# Substitutions in a minibinder against a Eubacterium phosphoesterase

The target was a phosphoesterase from Eubacterium.

Target sequence: MKERGDNMRILVISDSHGQLGNLNEILKEAGKVDRVIHLGDAVGQDEEIREMCGCPVTIVRGNCDFYSKNELVEIVEEENVKIFATHGHRFNVEYSVNDLCNAAREEGCSVALYGHTHVPDVSYCKDVLVMNPGSISRPRQASGRPTYGIVTIGSNGEARADTYSL

Starting minibinder: QFLPWELREFRDFIRFVIDQYADELRALDSPEEALRAFREIFERELERAPDEYRDVFRDILREYGEEFSREEIEEFLQ

Predicted complex (target, then binder):
């Protein structure tokens, strides 16, 4: 039986909007993670986020990050799974994930991550696993609770996405 | 002439600047005074924006700036 550490675990957070008060609790609840992806609207707190996480962090540019030099899209590859990571504001994610899904497929990605809406979501679009972790600080879903996501990738290259609330 | 996301991001930038100066803008006597103050503020903030945004936002400002700014200032003051 393989130990728990055989799976790759990626913490996915988004839309912190200058408020990182929940991040330490999220890191504790997530447990050991191999990297963090922040899907944008970090609003100038990139370095603080990197310091708090203590592991590799990818941060993309959101629509409120007007002075950021981060990329709009990052392709993250782990265990032969390619992950299309973006804030989503240039892919019309407020209306549907179709444009995001098509862009991810064009890049050979089987996972697409987006934010922007502040509402957690896990779905499939064709053969792409799609997840929005929601917002760690400004939730818009009815519960009003901050949320985050975990992408788990097994040694066989299977990916799973789950969202959690605080 | 402009991509939909360019217009959307321009409007987001207006809202971002309004939020930065919210107290100053609310302190003015009328929406027209707020709009006049905002025009000066926005042009100043636009000149500080990275090159990626500055050129396209100047073009949008020239064509739609008054309309978008008035709409956002009036919404803000409601």
């Amino acid at each position: 039986m393989k130990e728990r550490g055989d799976n790759m675990r990626i913490l996915v957070i988004s839309d912190s909007h200058g408020q990182l008060g929940n991040l330490n609790e999220i890191l504790k609840e997530a447990g050991k993670v191999d990297r963090v992806i922040h899907l944008g609207d970090a609003v100038g707190q990139d370095e603080e986020i990197r310091e708090m996480c203590g592991c590799p962090v990818t941060i993309v540019r959101g629509n409120c990050d007007f002075y950021s030099k981060n990329e709009l899209v990052e392709i993250v590859e782990e265990e032969n799974v390619k992950i299309f990571a973006t804030h989503g504001h240039r892919f019309n994610v407020e209306y549907s994930v179709n444009d995001l899904c098509n862009a991810a497929r064009e890049e050979g990605c089987s996972v697409a991550l987006y934010g922007h809406t502040h509402v957690p979501d896990v779905s499939y679009c064709k053969d792409v696993l799609v997840m929005n972790p929601g917002s760690i600080s400004r939730p818009r879903q009815a519960s009003g609770r901050p949320t985050y996501g975990i992408v788990t990738i097994g040694s066989n290259g299977e990916a799973r996405a789950d969202t959690y609330s605080l | 002439q402009f991509l939909p996301w360019e217009l959307r991001e321009f409007r987001d930038f207006i809202r971002f600047v309004i939020d930065q100066y919210a107290d100053e803008l609310r302190a003015l006597d009328s929406p027209e005074e707020a709009l006049r103050a905002f025009r000066e503020i926005f042009e100043r903030e636009l000149e500080r924006a990275p090159d990626e945004y500055r050129d396209v936002f100047r073009d949008i400002l020239r064509e739609y700036g008054e309309e978008f700014s008035r709409e956002e200032i009036e919404e803000f003051l409601q």

The structures were computed, so every effect on binding described here is a prediction rather than a measurement.

## Step 1: F16V

Binder F16, in the first helix, rested against target F66 and Y67. With valine there, the design was expected to be a stronger binder, and it became the parent, the design on which further substitutions were made.

V16 touched target C64 and F66, while binder D12 gained contact with F66 and binder P50 lost contact with Y67. The smaller side chain may have let the helix settle differently, but the contacts gave no clear reason for the gain.

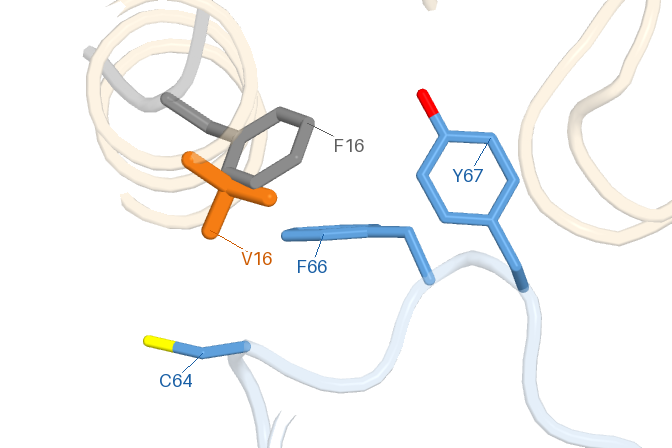
F16V beside target C64, F66 and Y67, with the old side chain in gray, the new one in orange and target residues in blue. These views use one predicted model apiece and draw its polar contacts as dashes; a bond that most other predictions lack is treated as absent in the text.

## Step 2: A49V and P50I

Both positions lay in the binder loop between the second and third helices. A49 only grazed target F66 and Y67, and P50 leaned on F66. The predicted effect was strongly negative, and the parent was kept.

The variant could not be placed reliably on the target, leaving no new contacts to interpret. Two adjacent beta-branched residues might have distorted the loop, but this step could not separate their effects.

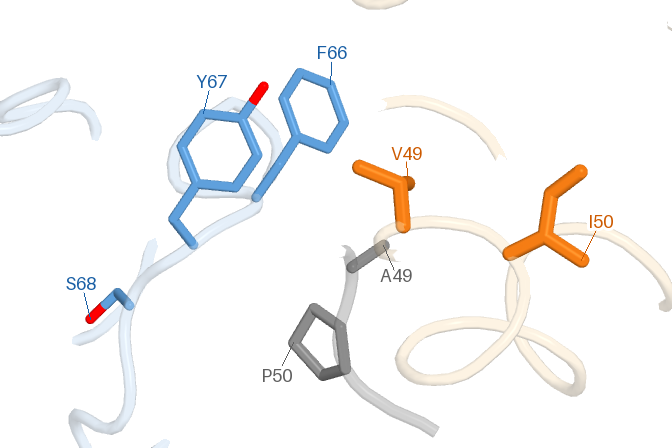
A49V and P50I near target F66, Y67 and S68.

## Step 3: A49V

This time only binder A49, whose methyl group scarcely reached target F66 and Y67, was changed. The substitution was predicted to stabilize the complex and was carried forward alongside F16V.

V49 sat against target Y67, although binder P50 lost its contact with target F66. Valine's extra carbons probably covered more of the tyrosine ring. The result also pointed to P50I, alone or in combination, as the problem in step 2.

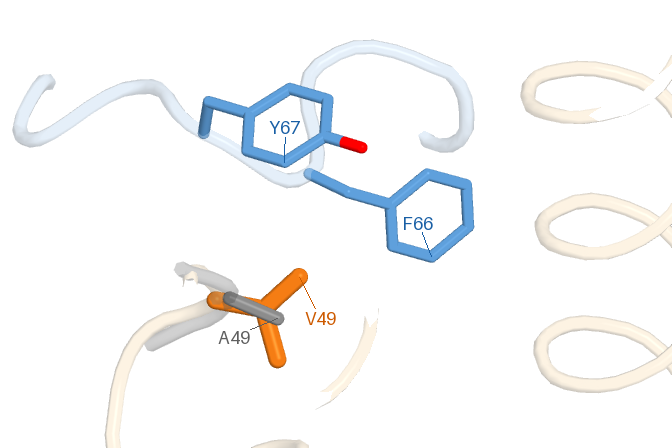
A49V with target F66 and Y67.

## Step 4: R48Y

Binder R48, at the end of the second helix, lay against target Y67. Replacing it with tyrosine left predicted binding about the same, so the parent kept its arginine.

Y48 met the same target ring. Arginine and tyrosine both offer a flat group with polar character, which may explain why either served beside Y67.

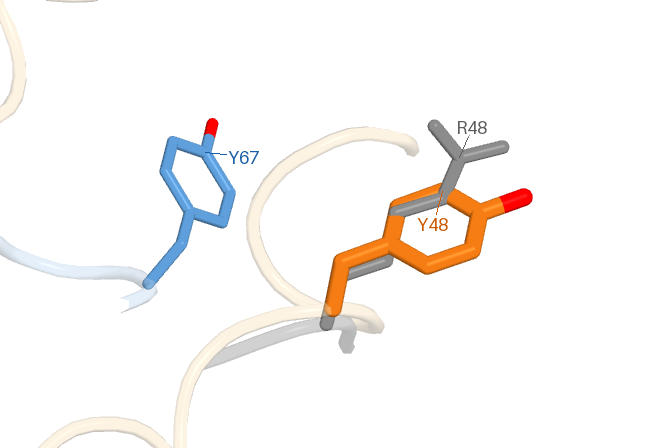
R48Y next to target Y67.

## Step 5: E52W

In the third helix, binder E52 formed salt bridges with target R61 and R90. The predicted effect of tryptophan here was roughly neutral, and the substitution was not adopted.

W52 lay against target R61 and K69, and binder P50 regained contact with target Y67. Packing an indole against long basic side chains may have offset the lost charge pairs, or the salt bridges may have contributed little to begin with.

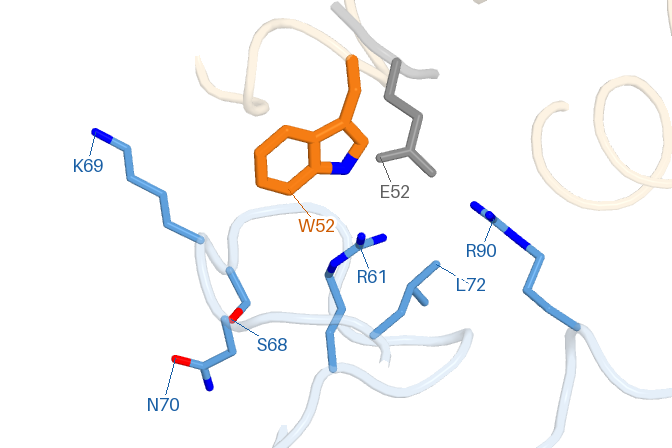
E52W among target R61, K69, L72 and R90.

## Step 6: E45S

Binder E45 reached from the second helix to hydrogen-bond with target Y67. The serine variant was expected to be a weaker binder and was set aside.

S45 made only glancing contact with that tyrosine. Serine can form hydrogen bonds, but it was probably too short to supply one from this position.

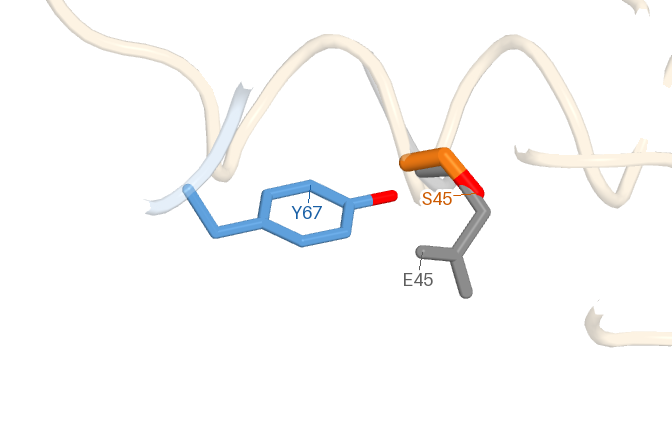
E45S and target Y67.

## Step 7: D12N

Binder D12, in the first helix, hydrogen-bonded to target N63 and touched target F66. Turning its carboxylate into an amide was predicted to destabilize the complex, so aspartate stayed.

N12 still touched target F66 but lost the bond to N63, and the hydrogen bond between binder Y53 and target R61 also disappeared. Since aspartate and asparagine are almost the same size, the cost likely came from the change in charge or hydrogen-bonding character.

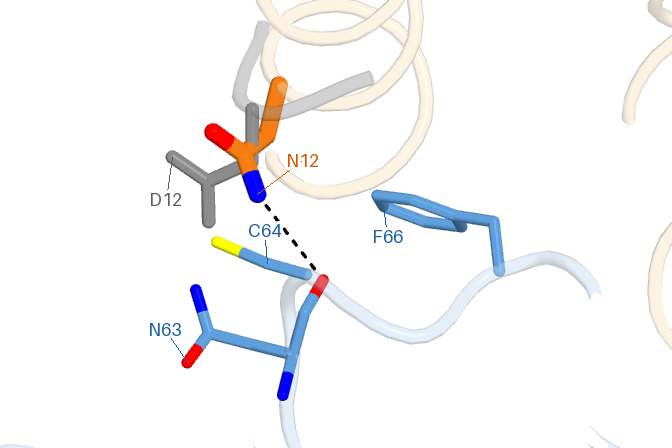
D12N beside target N63, C64 and F66.

## Step 8: F13M

The ring of binder F13, also in the first helix, pressed against target F66. With methionine in its place, the design was expected to bind about as well as the parent, which was retained.

M13 reached both target F66 and Y67. Binder E9 gained a hydrogen bond to target H89, and binder P50 picked up Y67. Meanwhile, binder Y53 lost its hydrogen bond to target R61, and binder F57 lost contact with F66. A flexible hydrophobic chain seemed an adequate replacement for the ring, with the surrounding changes perhaps canceling out.

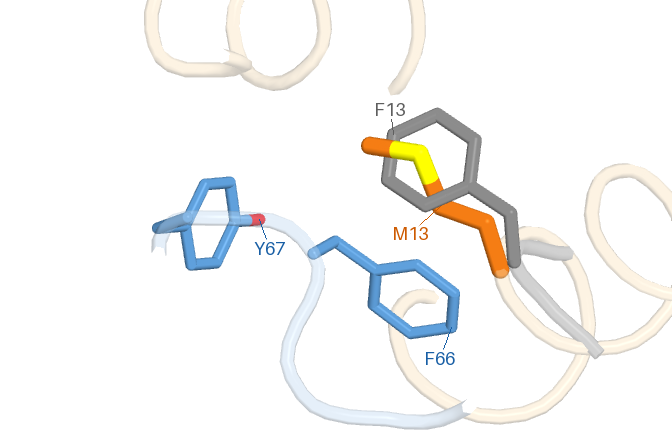
F13M with target F66 and Y67.

## Step 9: R48I and Y53W

Binder R48 contacted target Y67, while binder Y53, in the third helix, lay against target R61 and F66 and hydrogen-bonded to R61. Together the substitutions were predicted to destabilize the complex severely, and neither was kept.

No dependable binding arrangement emerged. Branching near the backbone at position 48 or the bulky indole at 53 could have disturbed the fit, but neither was tested alone.

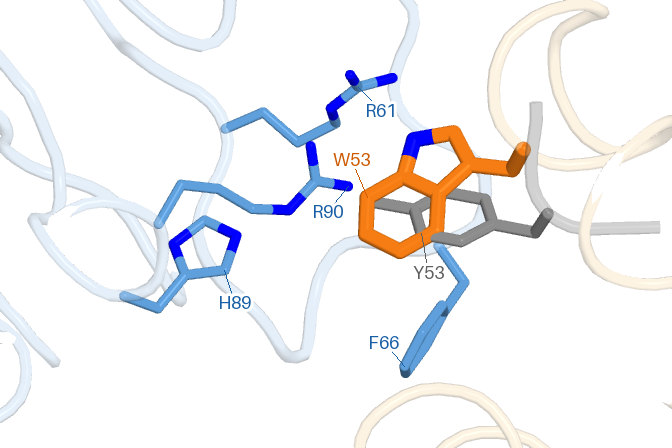
Y53W near target R61, F66, H89 and R90.

## Step 10: V16F and D19E

This step restored phenylalanine at binder position 16, where valine touched target C64 and F66. It also lengthened D19, about one helical turn away, which had no consistent target contact. The variant was expected to be a much stronger binder and became the new parent.

F16 covered target F66 and Y67, and binder P50 gained contacts with target Y67 and K69. E19 still had no steady partner on the target. The hydrogen bonds from binder D12 to target N63 and from binder Y53 to target R61 were lost, so neither appeared indispensable.

Removing this same phenylalanine had been favorable in step 1, when the binder still had A49 and D19. The ring may have worked better with V49 helping to enclose target Y67, or E19 may have helped indirectly, since glutamate favors helices more than aspartate does. The gain could not be assigned to either substitution alone.

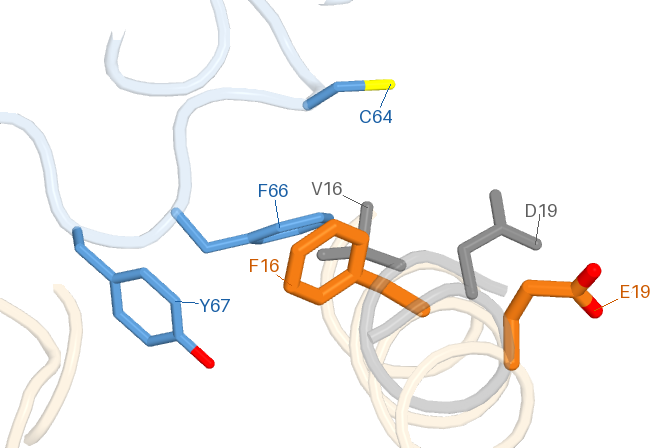
V16F and D19E, shown with target C64, F66 and Y67.

## Step 11: P50I

In the new parent, binder loop residue P50 rested on target Y67 and K69. Isoleucine had a large negative predicted effect, and the proline was retained.

As in step 2, the binder had no convincing placement, but here P50I was the only substitution. Proline restricts the backbone, so it probably held the loop in a shape that presented its neighbors to the target.

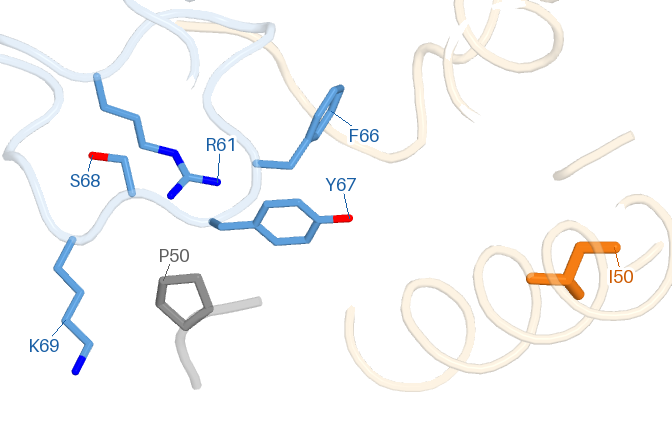
P50I, overlaid on the earlier design's pose, near target F66, Y67 and K69.

## Step 12: E45D and P50I

Binder E45, the hydrogen-bond partner of target Y67, was shortened, and binder P50, against target Y67 and K69, was again replaced. This design was expected to be a far weaker binder and was dropped.

Its position on the target was too uncertain to show whether aspartate preserved the bond. P50I alone was enough to produce such a result, so the effect of E45D remained unknown.

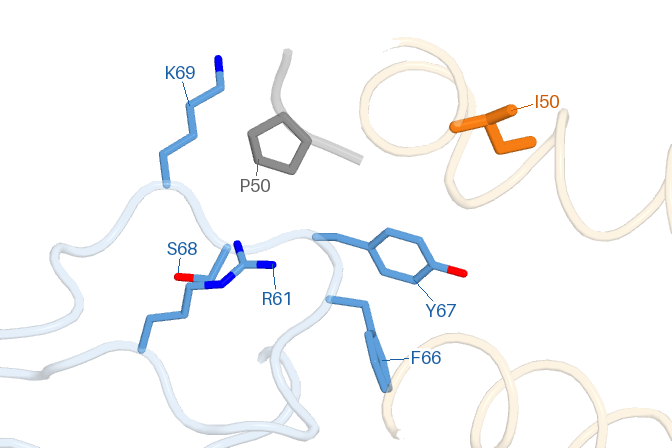
P50I from the variant with E45D, laid onto the earlier design's pose beside target F66, Y67 and K69.

## Step 13: Y21N and P50I

Binder Y21, in the first helix, made no lasting contact with the target, whereas P50 touched target Y67 and K69. Changing both was predicted to destabilize the complex greatly, leaving the parent in place.

Once more, there was no trustworthy bound structure. Loss of the proline was the simplest explanation, and Y21N did not compensate for it.

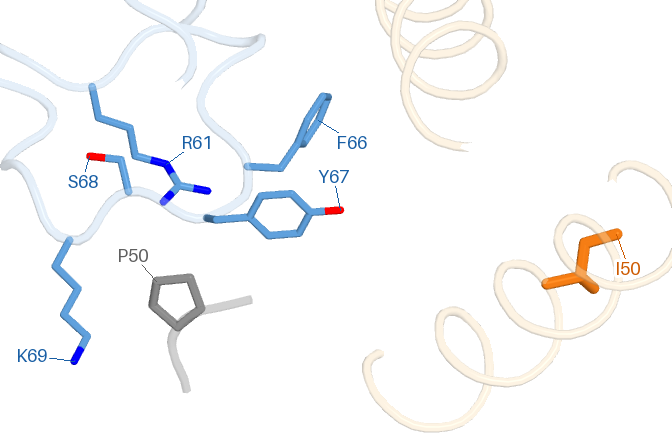
P50I from the variant with Y21N, superimposed on the earlier design's pose near target F66, Y67 and K69.

## Step 14: Y53M

In this parent, binder Y53 lay against target R61 without a hydrogen bond. The predicted effect of methionine was negative, and tyrosine stayed.

M53 only brushed target R61 and R90. An aromatic face can pair favorably with arginine's positively charged guanidinium group, and a narrow, flexible chain probably could not reproduce that interaction.

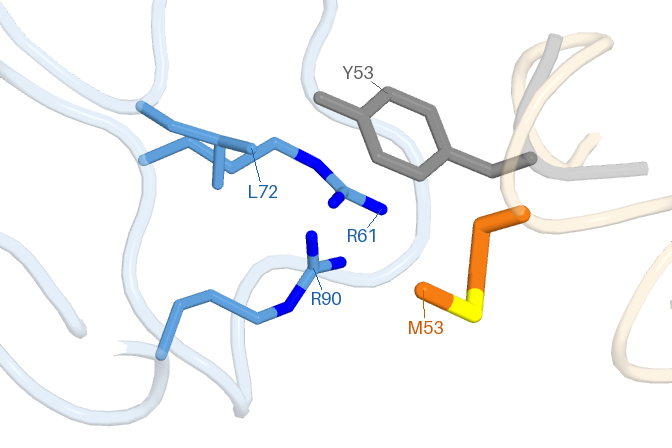
Y53M among target R61, L72 and R90.

## Step 15: F16I

Binder F16 spanned target F66 and Y67. With isoleucine there, the design was expected to be a much weaker binder and was not taken forward.

I16 kept contact with target F66 but lost Y67. This suggested that the ring's reach mattered in a binder carrying V49 and E19. Valine had also given up Y67 in step 1, yet was favored there, so the preference probably depended on the surrounding sequence.

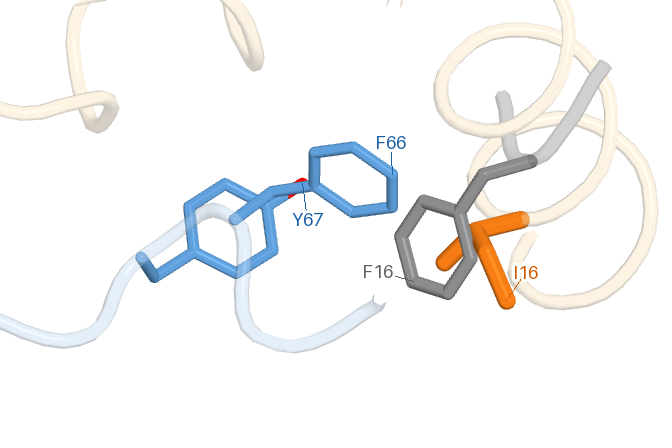
F16I beside target F66 and Y67.

## Step 16: R48L and Y53F

Binder R48 lay along target Y67, and binder Y53 along target R61. Introducing leucine and removing the tyrosine hydroxyl were together predicted to destabilize the complex, so the parent was unchanged.

L48 still touched target Y67, while F53 kept target R61 and added L72. The contacts did not explain the decline or reveal which substitution caused it.

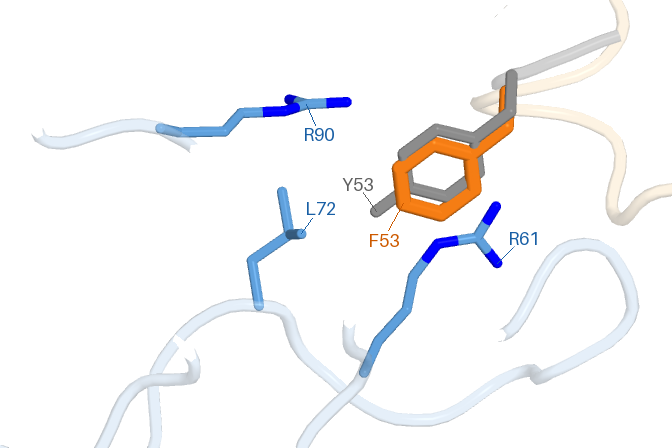
Y53F with target R61, L72 and R90.

## Step 17: R48L

Here binder R48, beside target Y67, became leucine while Y53 was left intact. The predicted effect was negative, and arginine was kept.

L48 maintained contact with target Y67, so touching the ring was apparently not enough. Given that tyrosine had been tolerated earlier, the position may have preferred a longer side chain with a flat, partly polar end. R48L could also have accounted for step 16, leaving the effect of Y53F unsettled.

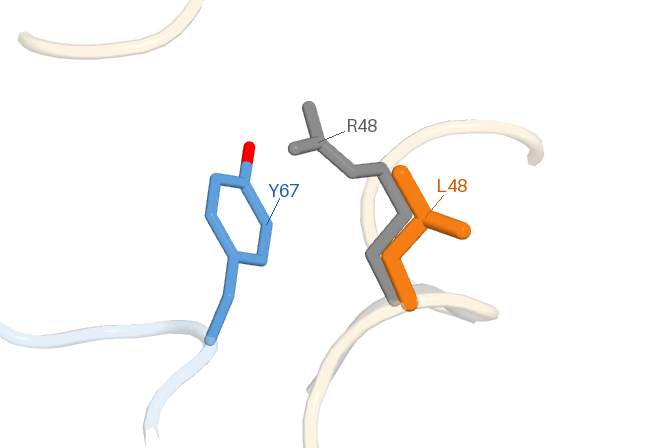
R48L next to target Y67.

## The final design: D19E and A49V

The best design was the one from step 10: QFLPWELREFRDFIRFVIEQYADELRALDSPEEALRAFREIFERELERVPDEYRDVFRDILREYGEEFSREEIEEFLQ

With position 16 back to phenylalanine, it differed from the start only by D19E and A49V. It was expected to be a much stronger binder than the starting design, and its interface was modeled with confidence.

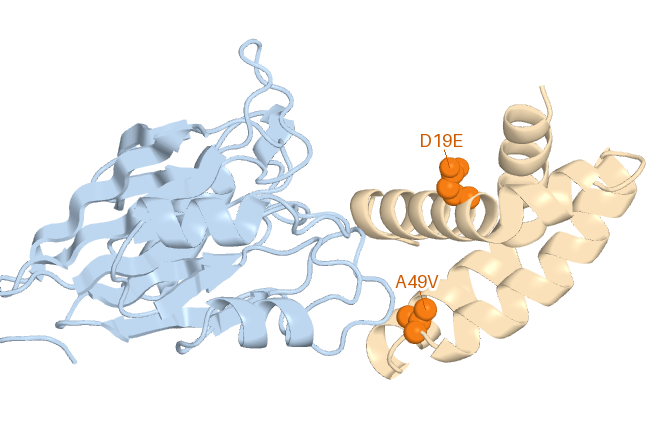
The final complex, with the target in pale blue, the binder in pale orange and the D19E and A49V side chains as orange spheres.

## What this target wanted from a binder

The predictions favored surrounding the target's loop aromatics, F66 and Y67. Binder F13 and F16 contacted both, D12 and F57 lay against F66, and R48, V49 and P50 gathered around Y67. Position 13 accepted phenylalanine or methionine, position 49 preferred valine to alanine, and position 16 favored phenylalanine over isoleucine in the final sequence context. E19 accompanied the large predicted gain, but its own contribution was never isolated.

Around that core, the predictions favored glutamate at binder position 45 to reach target Y67, aspartate at 12, arginine or tyrosine at 48, and tyrosine at 53 against target R61. Binder W5 and E9 engaged target R90, the latter through a salt bridge, but neither was varied. Position 52 tolerated both glutamate and tryptophan.

The clearest thing to avoid was P50I, since every variant carrying it was predicted to bind far more weakly. F16I also had a large predicted cost, and E45S, D12N, Y53M and R48L were each unfavorable, as was the pairing of R48I with Y53W by a wide margin. Overall, the predictions favored close packing around the two target rings, with the binder's loop proline and nearby polar side chains preserved.